The target is corrinoid adenosyltransferase from the Microgenomates group.

Target sequence: MSIYTKTGDKGMTSIFGGKRVPKSAIQIEAIGAVDEASSFLGFALGAEVDKTTRKRLSDIQHDLYQLMGYLAGVKLQDKELMARVSFLEKEIDCMEKALPKLTRFILPQGSEASVRLHLARVAVRRAERQVVHFLKNSQEKLAGSATILQYLNRLSDYLFVLARTFNRGEKIT

Starting antibody Fv, its heavy (HC) and light (LC) chains each numbered sequentially: VH: EVQLVESGGGLVQPGKSLKLSCEASGFIISLYDMHWVRQAPGRGLESVAYIIKRSGGTKYADAVKGRFTVSRDNAKNLLFLQMNILKSEDTAMYYCARGEDFLQYWGQGTMVTVSS VL: DIQMTQSPSSLPASLGDRVTINCQASQDTNAPYNWYQQKPGKAPKLLIYYDNLLLDGVPSRFSGSGSGRDSSFTISSLESEDIGSYYCQQKYEGTVTFGPGTKLEIK

Computed backbone of the complex, before any changes:
Amino acid sequence: MSIYTKTGDKGMTSIFGGKRVPKSAIQIEAIGAVDEASSFLGFALGAEVDKTTRKRLSDIQHDLYQLMGYLAGVKLQDKELMARVSFLEKEIDCMEKALPKLTRFILPQGSEASVRLHLARVAVRRAERQVVHFLKNSQEKLAGSATILQYLNRLSDYLFVLARTFNRGEKIT
Amino acid sequence: EVQLVESGGGLVQPGKSLKLSCEASGFIISLYDMHWVRQAPGRGLESVAYIIKRSGGTKYADAVKGRFTVSRDNAKNLLFLQMNILKSEDTAMYYCARGEDFLQYWGQGTMVTVSS
Amino acid sequence: DIQMTQSPSSLPASLGDRVTINCQASQDTNAPYNWYQQKPGKAPKLLIYYDNLLLDGVPSRFSGSGSGRDSSFTISSLESEDIGSYYCQQKYEGTVTFGPGTKLEIK
């Protein structure tokens, strides 16, 4: 089910399960921030990236779509989300083994793919803050909240390390 | 499944050293902040030290600075606490924990007794 | 660095009671409060994080709040399995600080 239904045109939107409720500004901001992060991943897909990276970024966009559903009231399958966290961890570990060890801060500059991935990374960090704000102001207890925050945290780490793989000869500060 | 298992506790004389280990499973230890928290018998919880994800930067409680060292072995997924120049006030249950702003996962602890 | 206090230090209560434990930081840190339960002989267990968020599997009778220097932890209807010690905690400027604890006992 799409979260962008026509019933939202009058400040109302459908929540999954067919019930109509007023959108809260906090809920709208959290969904919008996650959508923005997904859009920046789409922007990164417009750069020259290998087939494996393209697949992984698309899978992450699907994860973010599921997260938007959660913010709209759809329950998450915690076991499946933990598997996505584990995937990101393994990928970070693998990529970092092939990269020079960082002993200094690097600037988010470089190839077109690297720069776009850094934009997605900071959008994910902003989305994480908005999701925390939403969760703290939700009147209902939402299962899986700690796991979702763990996912977003790992995703920003993943995008940082991925951006490095597209930027041989990194600028050191 | 996230699990943390501490080991290496025991009875030790003041001034001696002891090294604690924490085996992590279900996650990659270098991607999380990892903590040692202690609890003296009948007392409250006290943060001892932690190591920051990825960078490996460390933070220590004042009571243990210069005596204790937190470290990790990323290949073996192990966290360590090297405790030197032990004092009787270091007697406590030592817990391994994972978290940043809050500590969600805890081991069952390993007891360290410092007594002459 | 901050110091944290908890009140009361010991709390005898009857089953079914509404129980409130308070925590205060020595200064306004703008950091969230977290709450832990420790049953006798067991490791601590996180119940509440970021002031008011319940960890999955934590019963809805538990709740928390945090604002400024103050946080409260409430059990709406005390059950026998709630016996134990309760700790508040903050992380502020890289330092993790626990409150001294509150021992909850059944009368």
């Amino acid at each position: 089910m799409s979260i962008y239904t026509k019933t939202g045109d009058k400040g109302m939107t459908s929540i999954f399960g067919g019930k109509r409720v007023p959108k809260s500004a906090i809920q709208i901001e959290a969904i919008g921030a996650v959508d923005e992060a997904s859009s920046f991943l789409g922007f990164a897909l417009g750069a020259e990236v290998d087939k494996t990276t393209r697949k992984r970024l698309s899978d992450i966009q699907h994860d973010l779509y599921q997260l938007m559903g959660y913010l709209a009231g759809v329950k998450l399958q915690d076991k499946e989300l933990m598997a996505r966290v584990s995937f990101l961890e393994k990928e970070i570990d693998c990529m970092e083994k092939a990269l020079p060890k960082l002993t200094r801060f690097i600037l988010p500059q470089g190839s077109e793919a690297s720069v776009r991935l850094h934009l997605a990374r900071v959008a994910v960090r902003r989305a994480e803050r908005q999701v925390v704000h939403f969760l703290k102001n939700s009147q209902e207890k939402l299962a899986g909240s700690a796991t979702i925050l763990q996912y977003l945290n790992r995703l920003s780490d993943y995008l940082f390390v991925l951006a490095r793989t597209f930027n041989r000869g990194e600028k050191i500060t | 499944e996230v699990q943390l298992v501490e080991s290496g506790g025991g009875l030790v004389q003041p001034g001696k050293s002891l090294k604690l280990s924490c085996e992590a499973s279900g996650f990659i230890i270098s991607l999380y902040d990892m903590h040692w928290v202690r609890q003296a018998p009948g007392r409250g919880l006290e943060s001892v030290a932690y190591i920051i994800k990825r960078s490996g930067g460390t933070k220590y409680a004042d009571a243990v600075k210069g005596r204790f060292t937190v470290s990790r072995d990323n290949a073996k997924n192990l966290l360590f606490l090297q405790m030197n120049i032990l004092k009787s006030e270091d007697t406590a249950m030592y817990y391994c924990a994972r978290g940043e702003d809050f500590l969600q996962y805890w081991g069952q602890g390993t007891m360290v007794t410092v007594s002459s | 660095d901050i110091q944290m206090t908890q009140s009361p230090s010991s709390l005898p209560a009857s089953l079914g009671d509404r129980v409130t434990i308070n925590c205060q930081a020595s200064q306004d840190t703008n950091a969230p409060y977290n709450w832990y339960q420790q049953k006798p002989g067991k490791a601590p267990k996180l119940l509440i994080y970021y002031d008011n968020l319940l960890l999955d599997g934590v019963p809805s009778r538990f709740s928390g709040s945090g604002s400024g220097r103050d946080s409260s932890f409430t059990i709406s209807s005390l059950e026998s399995e709630d016996i134990g010690s309760y700790y508040c905690q903050q992380k502020y400027e890289g330092t993790v600080t626990f409150g001294p604890g509150t021992k909850l006992e059944i009368k």

All structures and effects are computed, not measured, with each effect resting on a prediction model's interface score.

## Step 1

Problem: What does HC R98L + LC D51N + LC L54V do? HC R98 grazes target Q150, LC D51 salt-bridges target K136, and LC L54 lies against target K141.

Solution: Predicted binding is greatly reduced, and the start remains the working design. No reliable pose emerges. Losing the salt bridge may contribute, but the edits cannot be separated.

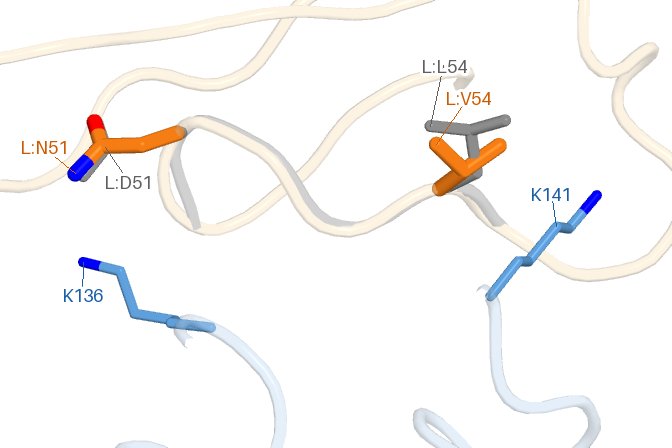
LC D51N + LC L54V overlaid on the earlier pose by target K136 and K141, with old side chains gray, new ones orange and target residues blue. Here and below, any dashes link polar atoms that lie close in one sampled model; the description keeps to bonds found in a majority of the models.

## Step 2

Problem: HC Q104, in CDR-H3, only brushes target A146. How does HC Q104V fare?

Solution: It is far inferior by the score and is dropped. The binding pose becomes uncertain. So faint a contact cannot explain this; perhaps branched valine disturbs the loop's shape.

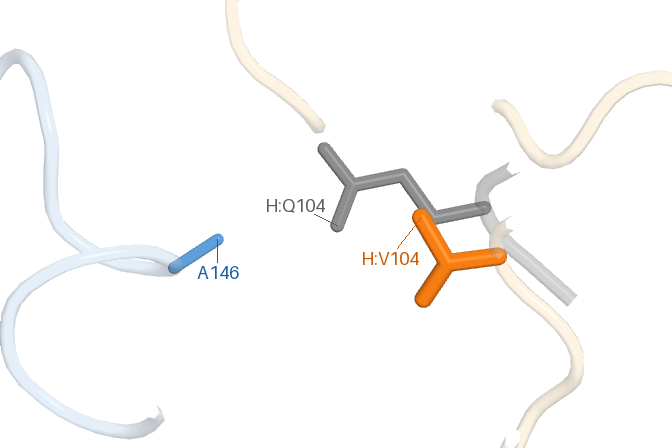
HC Q104V near target A146.

## Step 3

Problem: LC P32 has no stable target contact, while LC L53 rests on target L135 and K136. What follows from LC P32D + LC L53I?

Solution: Predicted binding is essentially unchanged, and neither edit is kept. Isoleucine preserves the packing and LC D32 salt-bridges target K136. That lysine already pairs with LC D51, so a second acid may add little.

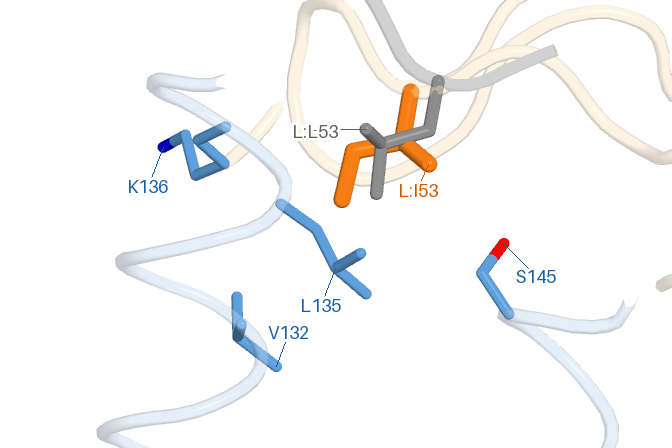
LC L53I among target V132, L135 and K136.

## Step 4

Problem: What is the effect of LC A31D + LC L54W? LC A31 makes no lasting target contact; LC L54 meets target K141.

Solution: Predicted binding is improved, and both edits enter the working design. LC D31 still lacks a steady partner, while LC W54 packs against target K141. The broad ring may cover the lysine's aliphatic stem better, though neither edit is isolated.

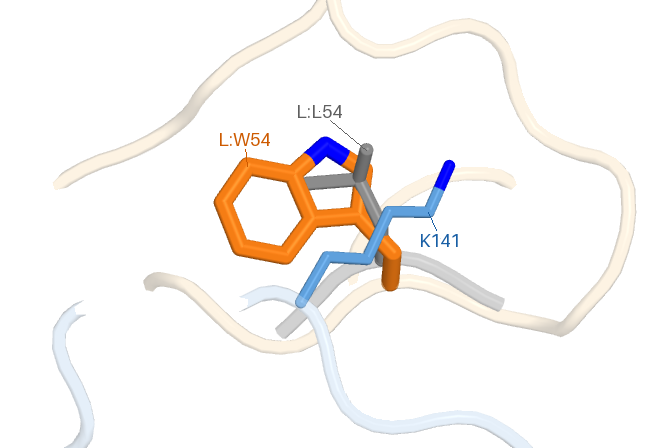
LC L54W beside target K141.

## Step 5

Problem: LC L53 contacts target L135 and K136, and LC W54 contacts target K141. How does LC L53I + LC W54L compare?

Solution: This is a poorer predicted binder and is set aside. Both positions keep their partners, but LC Y49 stops packing against target A146. Since LC L53I appeared in a neutral pair in step 3, losing tryptophan is the likelier cause.

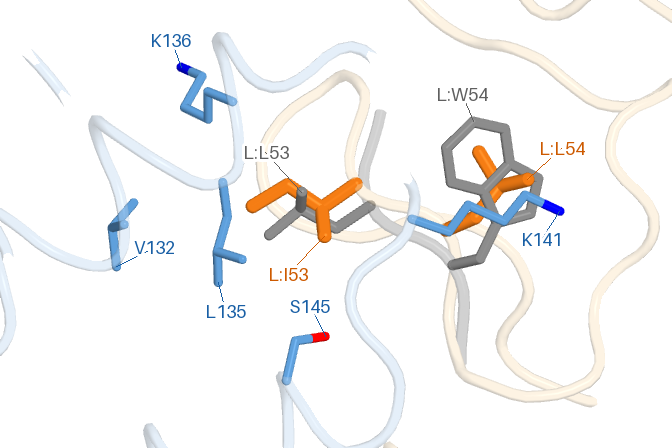
LC L53I + LC W54L near target L135, K136 and K141.

## Step 6

Problem: In CDR-H1, HC L31 packs against target E89 and I92, with a backbone hydrogen bond to R154. HC Y32 hydrogen-bonds to target E89, Q150 and R154. What does HC L31A + HC Y32R do?

Solution: The pair is predicted to impair binding and is discarded. Alanine loses the leucine's contacts. Arginine salt-bridges target E89 but crowds the like-charged R154, so repulsion and lost packing may outweigh the gain.

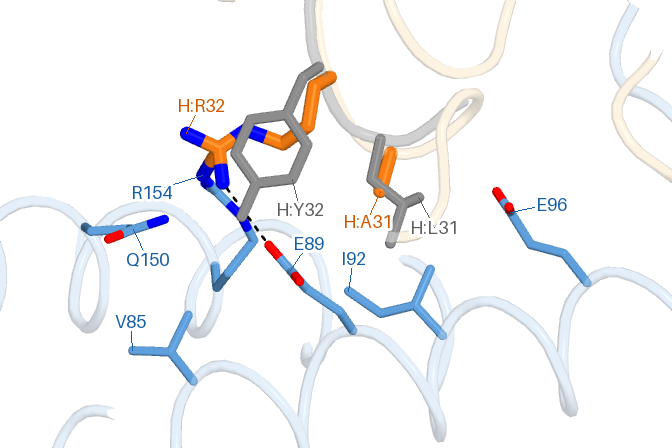
HC L31A + HC Y32R by target E89, I92, Q150 and R154.

## Step 7

Problem: HC R54 salt-bridges target E96 and D157. LC D56, near the acidic target D78, touches A143 and hydrogen-bonds to the G144 backbone. What about HC R54H + LC D56H?

Solution: Predicted binding is reduced, so the working design stands. HC H54 replaces both salt bridges with hydrogen bonds, probably weaker because histidine is mostly uncharged. LC H56 merely skims target A143, and LC V58 loses its backbone bond to target K141.

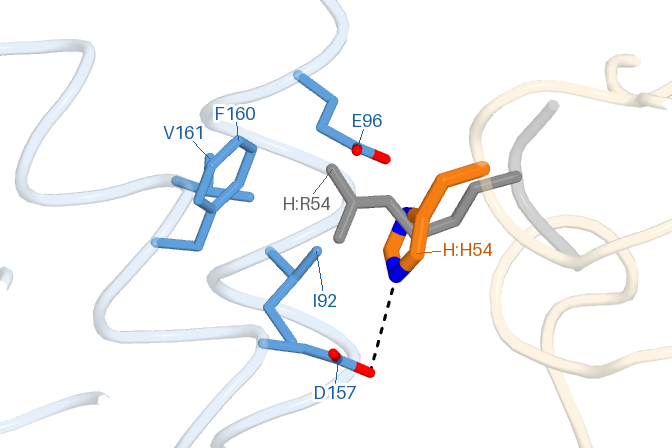
HC R54H facing target E96 and D157.

## Step 8

Problem: LC L53, in CDR-L2, sits against target L135 and K136. What happens with LC L53Y?

Solution: The edit is predicted to be strongly deleterious and is rejected. The model finds no convincing pose, suggesting that this spot cannot accommodate a bulky aromatic ring.

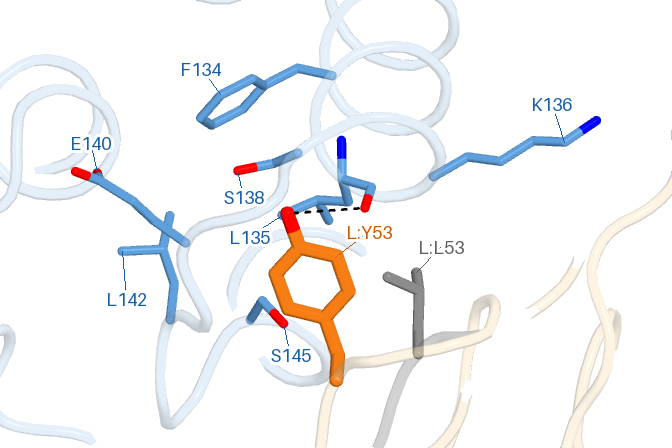
LC L53Y amid target L135, K136, L142 and S145.

## Step 9

Problem: How does LC L53M + LC D56M perform? The leucine touches target L135 and K136; the aspartate, near target D78, engages A143 and the G144 backbone.

Solution: Predicted binding is sharply reduced, and both edits are dropped. LC M53 retains its partners, and LC M56 packs against target D78, A143 and G144. However, hydrogen bonds from LC 56 to target G144 and LC V58 to target K141 vanish. These may matter more than relieving charge repulsion.

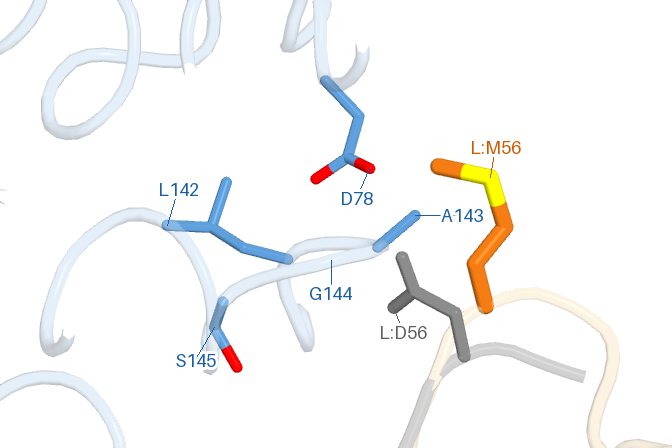
LC D56M beside target D78, A143 and G144.

## Step 10

Problem: HC L31 and HC Y32 together engage target E89, I92, Q150 and R154, while LC Y50 covers target V132 and L149. What does HC L31V + HC Y32P + LC Y50R give?

Solution: It gives a much poorer predicted binder, which is discarded. No dependable pose is found. Proline cannot supply tyrosine's hydrogen bonds and arginine puts charge on a hydrophobic patch, so either could be responsible.

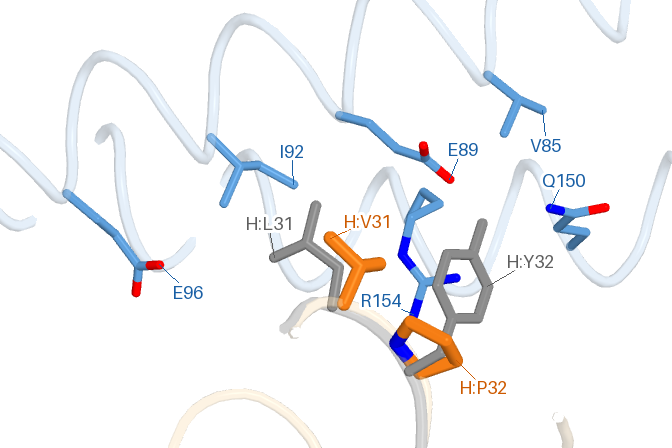
HC L31V + HC Y32P overlaid on the earlier pose by target E89, I92, Q150 and R154.

## Step 11

Problem: LC D51 packs and forms a salt bridge with target K136. What is the effect of LC D51S?

Solution: The variant is inferior by the score, so aspartate stays. Serine hardly reaches the lysine. LC Y50 and LC N52 gain hydrogen bonds to target K136, but these apparently cannot replace the charge pair.

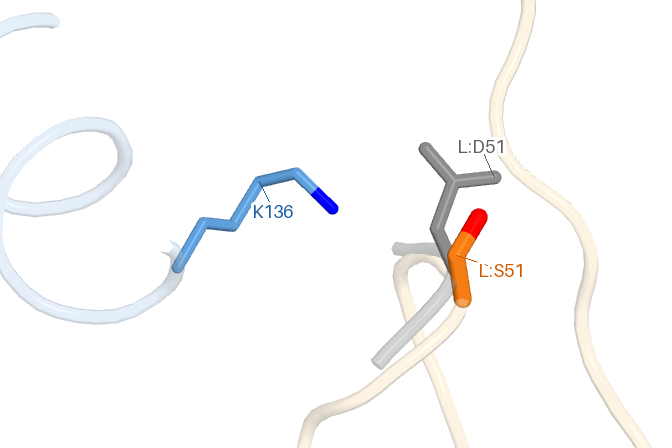
LC D51S next to target K136.

## Step 12

Problem: HC L31 lies on target E89 and I92, its backbone bonded to R154. How does HC L31I compare?

Solution: The edit is predicted to be beneficial and joins the working design. Isoleucine packs against target I92 and R154, without the E89 contact or backbone bond. Contacts alone do not explain the gain; its branching may fit the helix surface better.

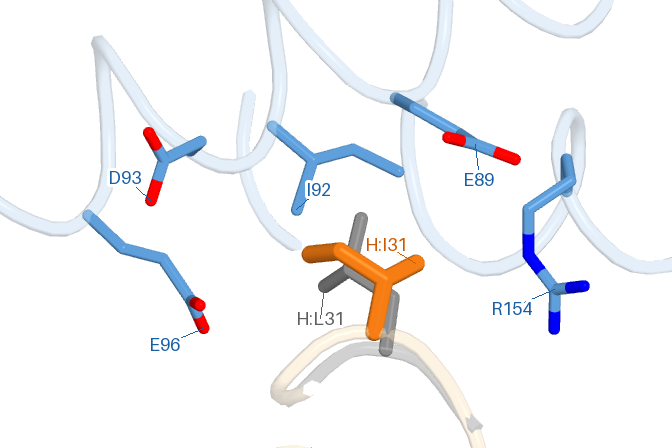
HC L31I among target E89, I92 and R154.

## Step 13

Problem: HC I31 contacts target I92 and R154. Framework residue LC Y49 hydrogen-bonds to target S145 and the A146 backbone. What results from HC I31N + LC Y49M?

Solution: The pair is predicted to impair binding severely and is not kept. Asparagine gains hydrogen bonds to target E89 and R154 but leaves I92. Methionine packs against target S145 and A146 without hydrogen bonding, and HC E100 loses its bond to target N153. Each replacement seems to lack the chemistry its site prefers.

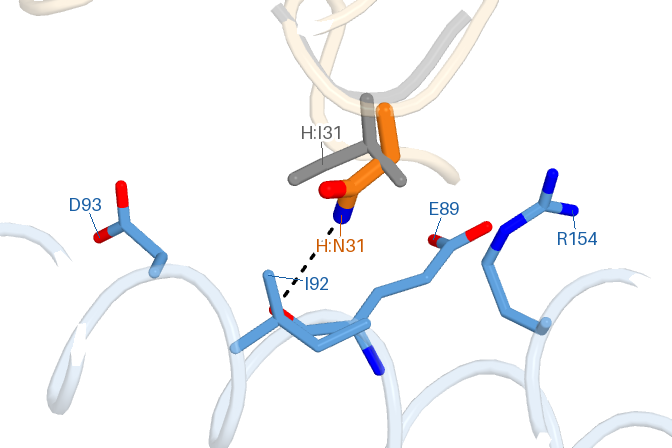
HC I31N near target E89, I92 and R154.

## Step 14

Problem: With HC I31 on target I92 and R154, and LC Y49 bonded to target S145 and A146, what does HC I31R + LC Y49D do?

Solution: It is far inferior by the score, leaving the working design as it is. No trustworthy pose remains. Arginine may be repelled by target R154, and aspartate may be too short to replace tyrosine.

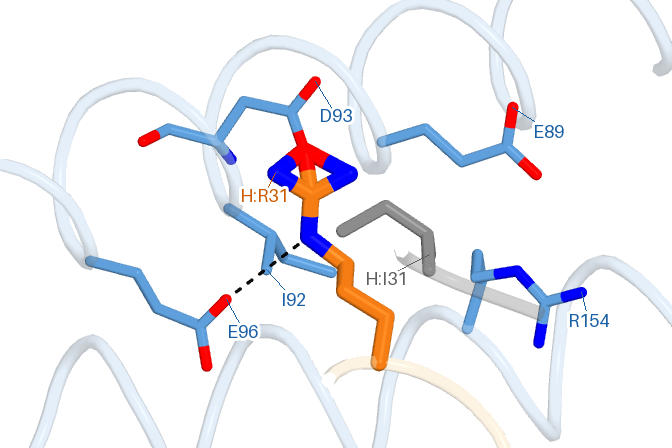
HC I31R by target I92, D93 and R154.

## Step 15

Problem: HC S30 grazes target D93, LC Y33 has no stable contact, and LC L53 meets target L135 and K136. How does HC S30R + LC Y33L + LC L53I fare?

Solution: This is a better predicted binder, and all three edits carry forward. HC R30 salt-bridges target D93 and E96, while the LC edits leave their own contacts unchanged. HC I31 gains packing with target D93, and LC Y49 with target L149. Charge complementarity is a plausible reason, though the arginine is not tested alone.

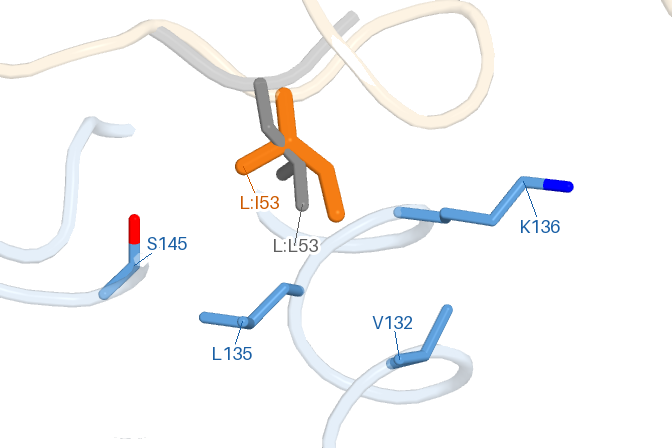
LC L53I beside target V132, L135 and K136.

## Step 16

Problem: LC D56 touches target A143 and bonds to the G144 backbone, close to acidic D78. What follows from LC D56G?

Solution: Predicted binding is reduced, and aspartate is retained. Glycine makes no lasting contact. As with histidine and methionine here, losing the hold on this target loop seems to cost more than removing the repulsion saves.

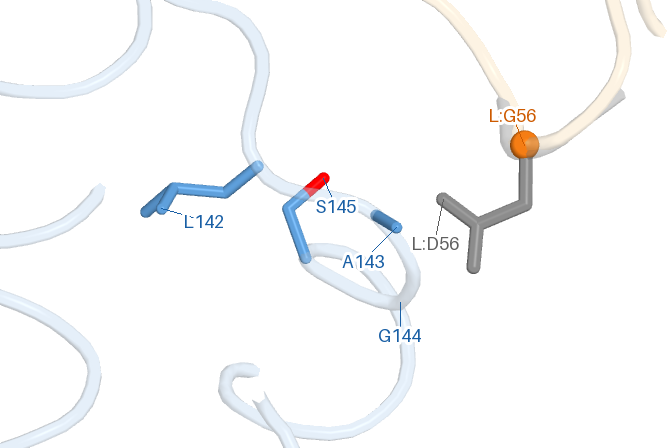
LC D56G near target A143 and G144.

## Step 17

Problem: HC I28 packs against target E89, K90 and D93, HC Y32 hydrogen-bonds to target E89 and Q150, and HC R98 brushes target Q150. What does HC I28L + HC Y32M + HC R98I do?

Solution: The set is predicted to be highly deleterious and is dropped. HC L28 and HC I98 lack steady contacts, and methionine only skims target Q150 and R154. HC I31 and HC E100 also lose contacts, suggesting that the heavy chain's hold loosens broadly.

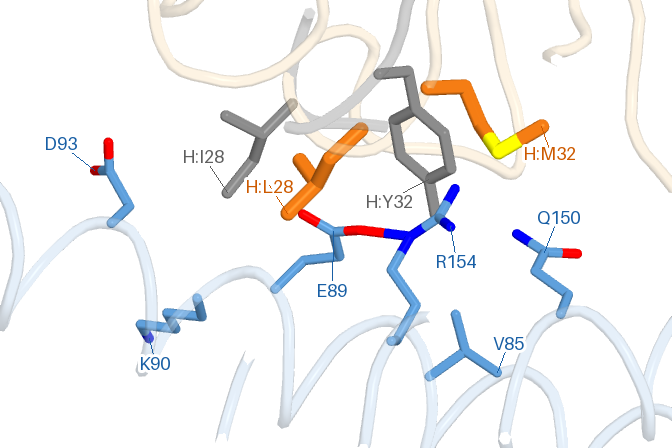
HC I28L + HC Y32M by target E89, K90, D93 and Q150.

## What the predictions favor

The best design, from step 15, carries HC S30R + HC L31I + LC A31D + LC Y33L + LC L53I + LC L54W. It is far superior to the start by the score, with a confidently modelled interface.

Final sequence: VH: EVQLVESGGGLVQPGKSLKLSCEASGFIIRIYDMHWVRQAPGRGLESVAYIIKRSGGTKYADAVKGRFTVSRDNAKNLLFLQMNILKSEDTAMYYCARGEDFLQYWGQGTMVTVSS VL: DIQMTQSPSSLPASLGDRVTINCQASQDTNDPLNWYQQKPGKAPKLLIYYDNIWLDGVPSRFSGSGSGRDSSFTISSLESEDIGSYYCQQKYEGTVTFGPGTKLEIK

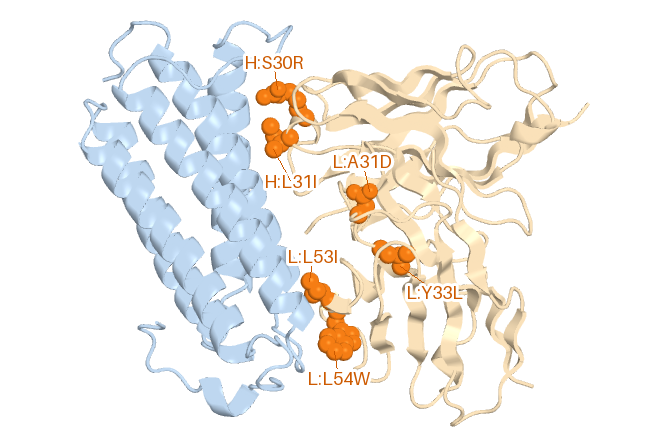
The final complex, with the target pale blue, the binder pale orange and changed side chains as orange spheres.

On the heavy chain, the predictions favor positive residues at HC 30, 53 and 54, facing target D93, E96 and D157. They favor isoleucine at HC 31 against target I92, with HC I28 packing nearby and HC Y32 hydrogen-bonding to target E89 and Q150. HC E100 pairs with target N153 and R154.

On the light chain, they favor tyrosines at LC 49 and 50 over target S145, A146, V132 and L149, and an acid at LC 51 for target K136. LC 53 suits leucine or isoleucine, LC 54 probably tryptophan against target K141, and LC 56 an aspartate bonded to target G144.

They disfavor tyrosine at LC 53, valine at HC 104 despite that position's faint contact, and trading hydrogen-bonding side chains for methionine. Added positive charge beside target R154 also appears unfavorable, although these last two patterns rest on combined edits.